# Shaping a minibinder for Campylobacter CmoA

The binder covered a largely helical surface of CmoA, the carboxy-S-adenosyl-L-methionine synthase of Campylobacter, where greasy side chains lay among loops and charged residues. All structures here were computer models, and all effects on binding were predicted from them rather than measured.

Target sequence: MKDEVFNEELIKQFEFDEKVVRVFDDMVTRSVPYYLQNQELIFKILSQILPKNAKVLDLGCSTANTLLALSKRDDLELFGLDNSEQMLNRARIKASDLGVKINLINKNIEDILSLNDSFDAIICSYTLHFIRPLLREDLLQKIYKLLNKNGIFILCEKVLYENKILQKNMIDIDEKYKEVQGYSIYEIAKKGAALKNVLIPFTYDENIKILSNANFKQIDCFFRWANFCSFIAFKL

Starting binder, 78 residues: MSQLERVSERFRELMREAEEAVERDDEKRFRRVLSEALEVLVDAFDENPEIYGELIRLNDPDVTELLDYIFLMLAENR

Here is the predicted structure of the unmutated complex.
């Protein structure tokens, strides 16, 4: 009886966690305009540029939506890193259902140099803005080190506009700009509960600058909708 | 009462409870309210996978803000 009650509680917790991950996946998909179209652009660009059997790492891969889109090129060796076991468990199920092999890594993004590996492309999609601004350049330098020569970095981010009129209009459209640097959800609530923008975004030019400071070259934006940008950058 | 009406009414109630918790500097209560809101959302999603989209389309400030809290809570440890 005690073992039966314990097993039942454990099973219910796993089922709840799986449902939570599905809800989160839906929230991400609906909160990012043109999410699928941007993902398709990433696939098309990388498919044309990457060598045969290229290694691709997705930092903050969550449930692996981006990696699964890349699996249409079946010679790619796909790696996903996330610190959430629940997200990686869902990613594993999704990959298994599709017959796709993905190498999943449960690790904090700050510790990526411990991988002792190198990649032909690294993707960081809507993940960098969760990192404290002071730590972002250090992370980008680590990403640069993990890339092979001629490697590609893809950064998908929300950006602020420096033009104050346009920034106001984008705020009204997207309701997503409050500076929240290193605060917990409770600290954010105490600052006035205006949580429409919990992401700590850089401007377009700040993203270009931090990529350049990490030694990336040929930095360009290949997708833009309002304050959503996708950048490509090269290790030459 | 439709699922959308029932969930949105509960969310407005939970948002008021979250605001009260913050006003009284009660972080433990605030986090319990968010956990309850997440459970409500998960249960509704299990019955109707469109529920999150339907809730957003209400354009109700209290519902939207509580959903933003839930999203942040889920994203906090990424």

Initially, binder helices 2, 3 and 4 gathered around the target's Val20, Val23, Phe24 and Met27, with salt bridges to its flanking Lys19 and Arg30. A second patch centred on target Ile185 and Tyr186. Every swap below was made in the binder, and each round was compared with the current lead, the best design up to then.

## 1. E27F/Y52F/E65Y

Binder Glu27 rested on target Tyr186 and binder Tyr52 on target Met27 and Arg30, while the binder's Glu65 had no regular partner. The predicted effect was strongly negative. The variant could not be placed reliably, so no contacts explained the loss, and the starting design remained the lead.

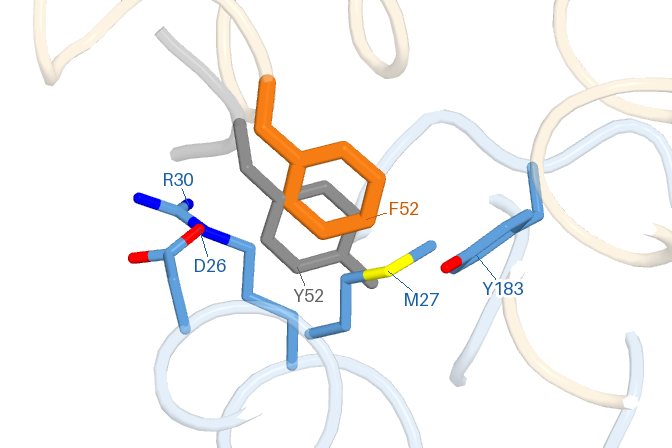
Y52F beside target Met27, Arg30 and Tyr183, with the old side chain gray, the new one orange and target residues blue. Only one of the repeated predictions is pictured each time, with dashes for its possible hydrogen bonds; the discussion ignores those that don't recur across predictions.

## 2. L72R/R78Y

Leu72, on binder helix 4, touched target Ile185. The binder's terminal Arg78 met target Phe24, hydrogen-bonded to Gly60 and Asn83, and paired with Asp82. The modelled interaction became far weaker, with no dependable binding geometry. Losing the salt bridge or pushing a charge against isoleucine could each have been responsible.

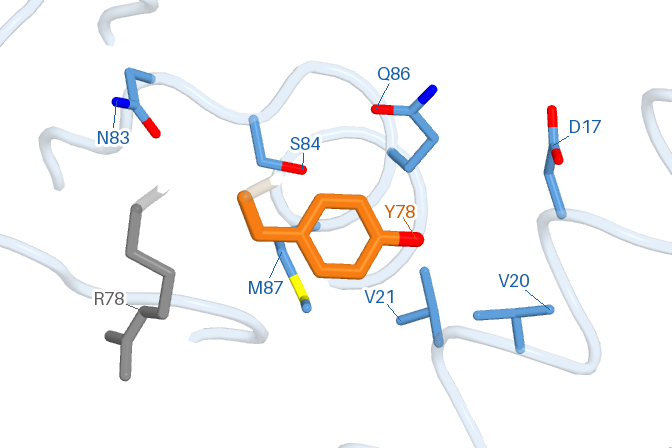
R78Y laid onto the earlier pose, near target Val20, Asn83 and Met87.

## 3. E27N/R31W

On binder helix 2, Glu27 lay against target Tyr186, and Arg31 only grazed the target's Ser184 to Tyr186. The predicted effect was positive, and this became the current lead.

The binder's Asn27 kept the tyrosine contact, and its Trp31 settled against target Ile185 and Tyr186. The pose shifted, bringing binder Leu38 and Leu74 onto target Phe14. A broad indole plausibly suited the nonpolar patch better than arginine, although neither swap was tested alone.

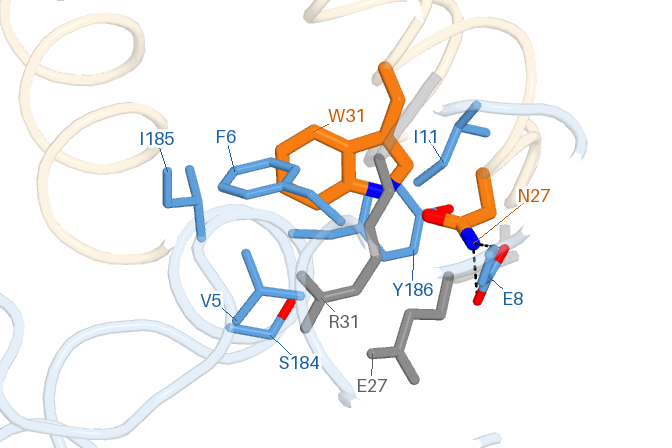
E27N/R31W with target Phe6, Ile185 and Tyr186.

## 4. E39S/F71W

Binder Glu39 by now made no consistent contact, whereas Phe71, on helix 4, nestled among target Phe24, Met27 and Val28. The modelled interaction got weaker. The serine stayed free, and the tryptophan retained only target Met27, suggesting that the larger ring fitted poorly. A new salt bridge from binder Asp46 to target Arg22 did not compensate.

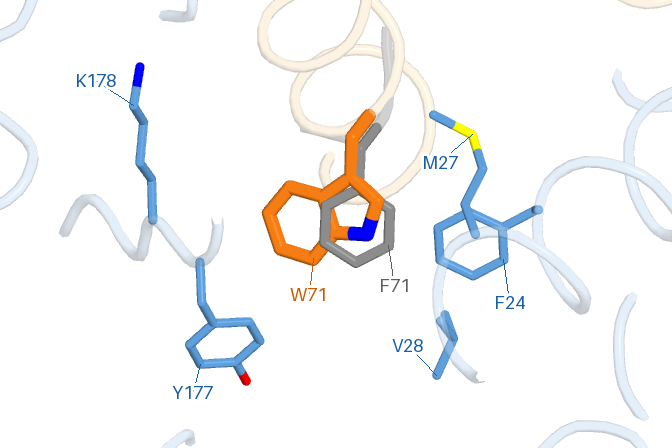
F71W with target Phe24, Met27 and Val28.

## 5. D25M/D26L

In the binder's first loop, Asp25 hydrogen-bonded to target Tyr186 and paired with Lys190, while binder Asp26 reached the same tyrosine through its backbone. The predicted effect was negative. The binder moved, and neither replacement held on to the target. Nonpolar side chains could not reproduce the salt bridge and may also have reshaped the loop.

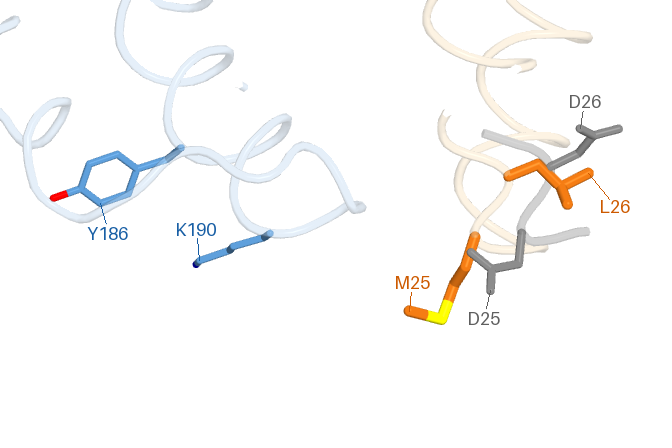
D25M/D26L near target Tyr186 and Lys190.

## 6. W31Y/N77S

Binder Trp31 covered target Ile185 and Tyr186, and Asn77, on binder helix 4, touched target Phe14. The modelled interaction was essentially unchanged, so the current lead stayed.

The tyrosine met target Leu10 and Tyr186, hydrogen-bonding to the latter's backbone, and the serine touched target Phe14 and Phe16. Binder Leu38, however, left target Val20. Gains and losses may have cancelled.

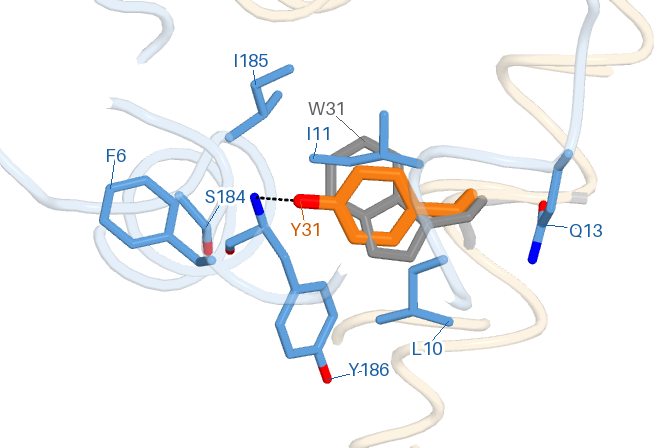
W31Y among target Leu10, Ile185 and Tyr186.

## 7. L72F/N77W

Along binder helix 4, Leu72 contacted target Val180 and Ile185, and Asn77 contacted target Phe14. Enlarging both had a strongly negative predicted effect. The phenylalanine met target Lys178 and Ile185, and the tryptophan reached target Ile11. Binder Leu74 and Arg78 lost target Phe14 and Phe16, respectively, so the added bulk probably disturbed the seating of the helix.

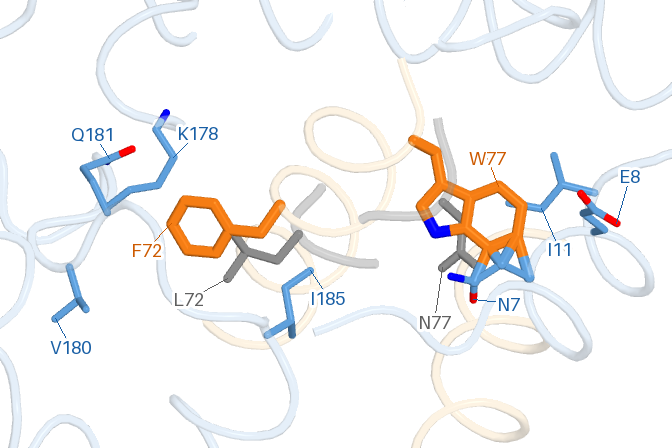
L72F/N77W with target Ile11, Lys178, Val180 and Ile185.

## 8. K28F/R78L

Lys28, on binder helix 2, only brushed target Leu10. Binder Arg78 lay against target Phe16 and Met87, with a salt bridge to Asp82 and a backbone hydrogen bond to Ser84. The modelled interaction weakened sharply, and the binder's placement became uncertain. Together with round 2, this suggested a need for the arginine's charge, though both rounds included another swap.

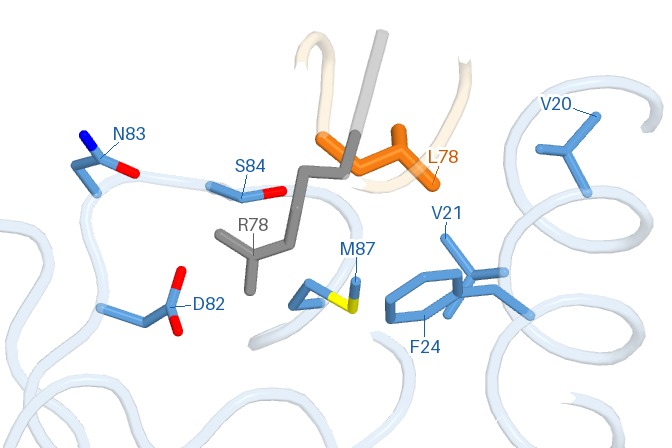
R78L near target Asp82, Ser84 and Met87.

## 9. D26W/L38W

The backbone of binder Asp26 bonded to target Tyr186, and Leu38, on binder helix 2, sat against target Phe14 and Val20. The predicted effect was heavily negative. No trustworthy complex emerged, so crowding by tryptophan in the leucine's place was only a guess.

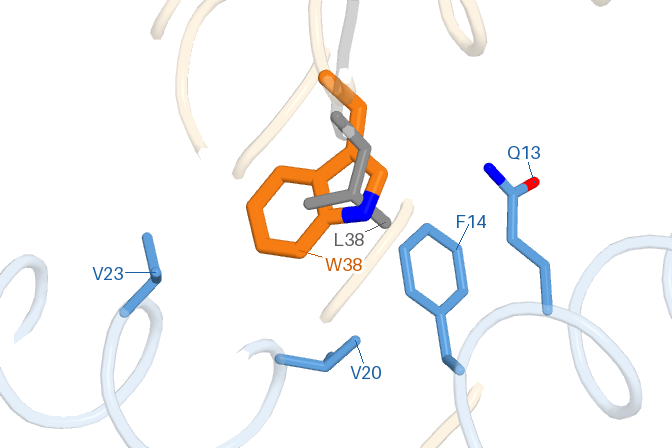
L38W beside target Phe14, Val20 and Val23.

## 10. F30K/L74V

Phe30, on binder helix 2, leaned on target Ile185 and Tyr186, while Leu74, on binder helix 4, spanned target Phe14, Phe16, Val20 and Phe24. A far weaker modelled interaction followed, without a well-defined pose. Adding charge at one site and shortening the other probably cost hydrophobic packing.

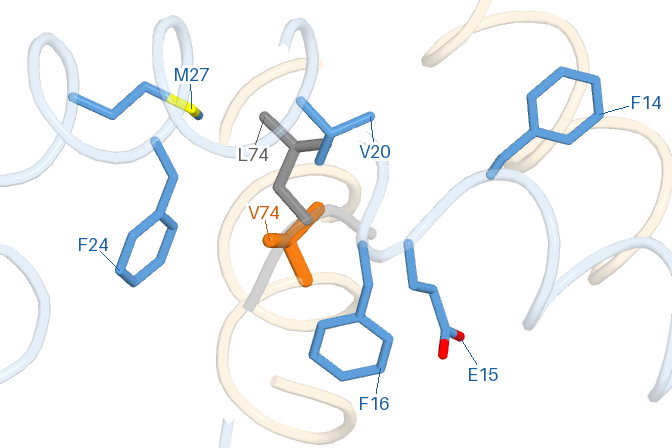
L74V among target Phe14, Phe16, Val20 and Phe24.

## 11. N27E/W31Y

Binder Asn27 and Trp31 both touched target Tyr186, and the tryptophan also reached target Ile185. Here the predicted effect was negative.

The replacements kept those partners, and the tyrosine again bonded to the target backbone, but binder Leu74 lost target Phe14 and binder Arg78 lost target Phe16. Since W31Y had been tolerated in round 6, suspicion fell on the restored glutamate, unless N77S had masked a cost there.

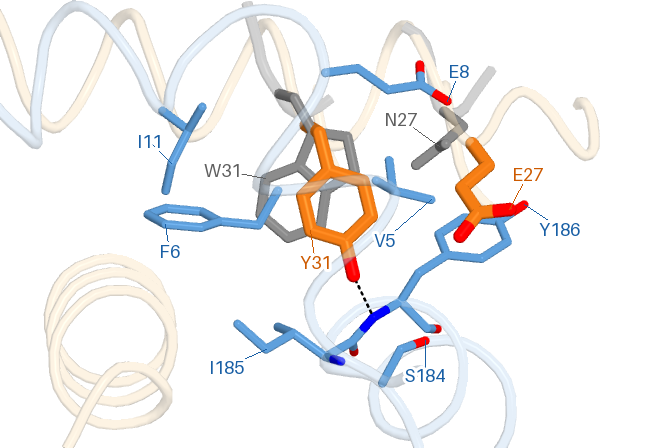
N27E/W31Y with target Ser184, Ile185 and Tyr186.

## 12. V22L/N59R/T64N

Val22, on binder helix 1, contacted target Ala189 and Lys190. The binder's loop residue Asn59 had no lasting partner, and its Thr64 skimmed target Lys176. The modelled interaction got stronger, and all three swaps were carried forward.

In a shifted pose, the leucine met target Lys191, the arginine lay along target Lys178 and bonded to its backbone, and the asparagine was free. Binder Phe30 gained target Leu195, binder Asp68 gained target Tyr183, and binder Glu65 paired with target Lys191. The arginine's reach may have helped, but so might the repositioning.

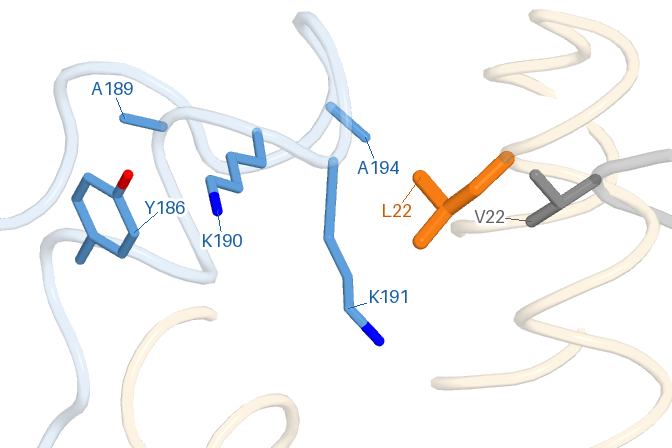
V22L near target Ala189, Lys190 and Lys191.

## 13. D46E/L74M

Asp46, on binder helix 2, formed a salt bridge with target Lys19, and binder Leu74 still touched target Phe14, Phe16, Val20 and Phe24. The predicted effect was positive, making this the current lead.

The longer glutamate kept the bridge and also lay against the lysine. The methionine exchanged target Phe14 for Met27, perhaps because a flexible chain followed this greasy surface better. Elsewhere, binder Tyr52 hydrogen-bonded to target Gln181, and binder Ile56 met target Lys178 and Val180. Either swap could have driven the gain.

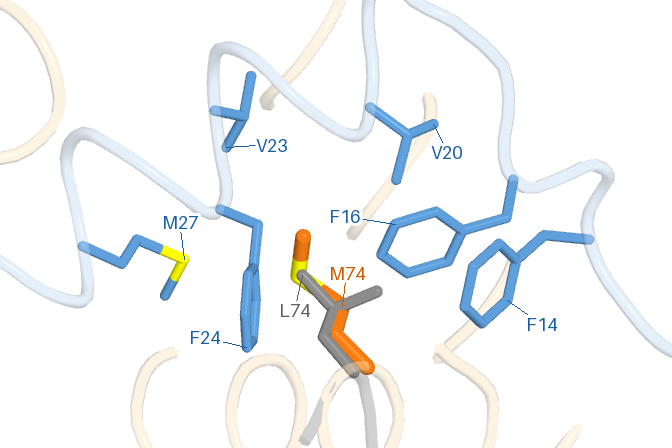
L74M among target Phe16, Val20, Phe24 and Met27.

## 14. K28G/N64Y

Binder Lys28 now rested on target Phe6, and Asn64, on binder helix 4, on target Lys178. The modelled interaction became much weaker, leaving no reliable pose to inspect. Glycine may have loosened helix 2, or tyrosine may have been too bulky.

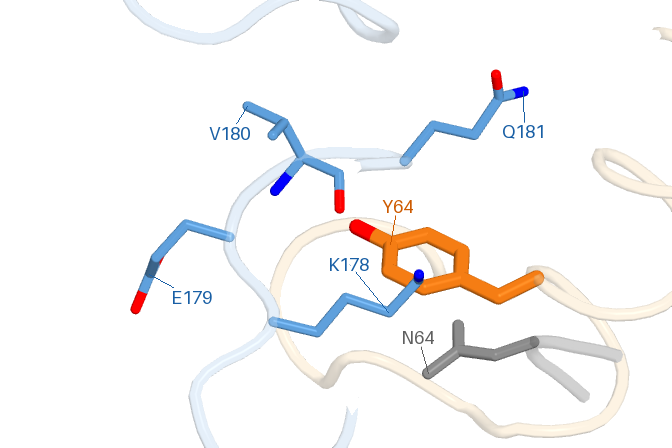
N64Y laid onto the earlier pose, beside target Lys178 to Gln181.

## 15. E46L/F71Y

Binder Glu46 paired with target Lys19, and binder Phe71 was surrounded by target Phe24, Met27, Val28, Gln181 and Ile185. These swaps had a large negative predicted effect, and the complex was poorly defined. Leucine could not form the salt bridge, and a hydroxyl was probably costly in the mostly nonpolar pocket.

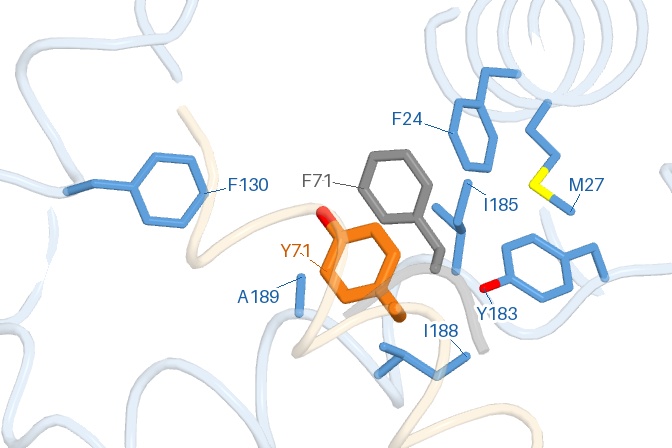
F71Y with target Phe24, Met27, Phe130 and Ile185.

## 16. L22Q/Y52F/R57S

Binder Leu22 made only glancing contact with target Gly192. On binder helix 3, Tyr52 touched target Met27 and Arg30 and bonded to Gln181, while the binder's Arg57 sat near the like-charged target Arg30. The modelled interaction got far weaker.

The glutamine remained peripheral, and the serine removed the charge opposition. The phenylalanine kept its packing and added target Tyr183, but lacked the hydrogen bond. Binder Ile56 lost target Glu179 and Val180, and binder Arg59 lost its bond to target Lys178. A looser hold on that loop likely outweighed any electrostatic relief.

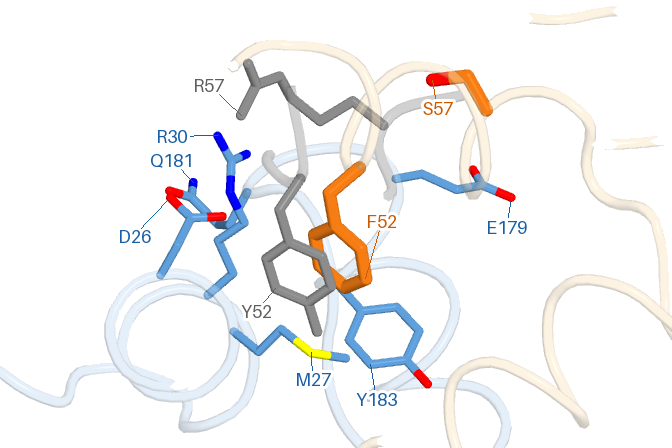
Y52F/R57S near target Met27, Arg30, Gln181 and Tyr183.

## What the target wants from a binder

The best design came from round 13 and carried V22L/E27N/R31W/D46E/N59R/T64N/L74M. Its interface was confidently predicted, and its modelled interaction was far stronger than the starting design's.

Final sequence: MSQLERVSERFRELMREAEEALERDDNKRFWRVLSEALEVLVDAFEENPEIYGELIRLRDPDVNELLDYIFLMMAENR

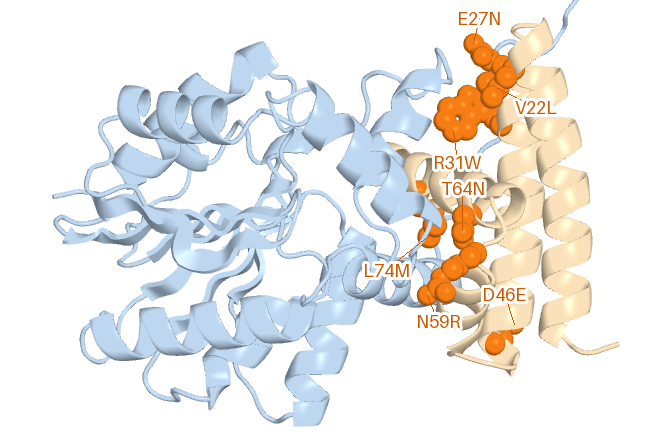
The whole final complex, with the target pale blue, the binder pale orange and side chains changed from the start as orange spheres.

Because swaps always came in groups, preferences at single positions remained inferences. The predictions favored a hydrophobic core of binder Leu38, Phe71 and Met74 over the target's Phe14 to Val28 stretch. Beside it, binder Phe30, Trp31 and Leu72 supplied aromatic and aliphatic surface around target Leu195.

At the rim, they favored long polar side chains with matching partners: binder Arg78 with target Asp82, binder Glu46 with target Lys19, and binder Tyr52 and Arg59 with the target's Lys178 to Gln181 loop. They disfavored variants that enlarged binder positions 38, 71 or 72, shortened 74, put charge at 30 or 72, made the first loop greasy, or removed those polar anchors.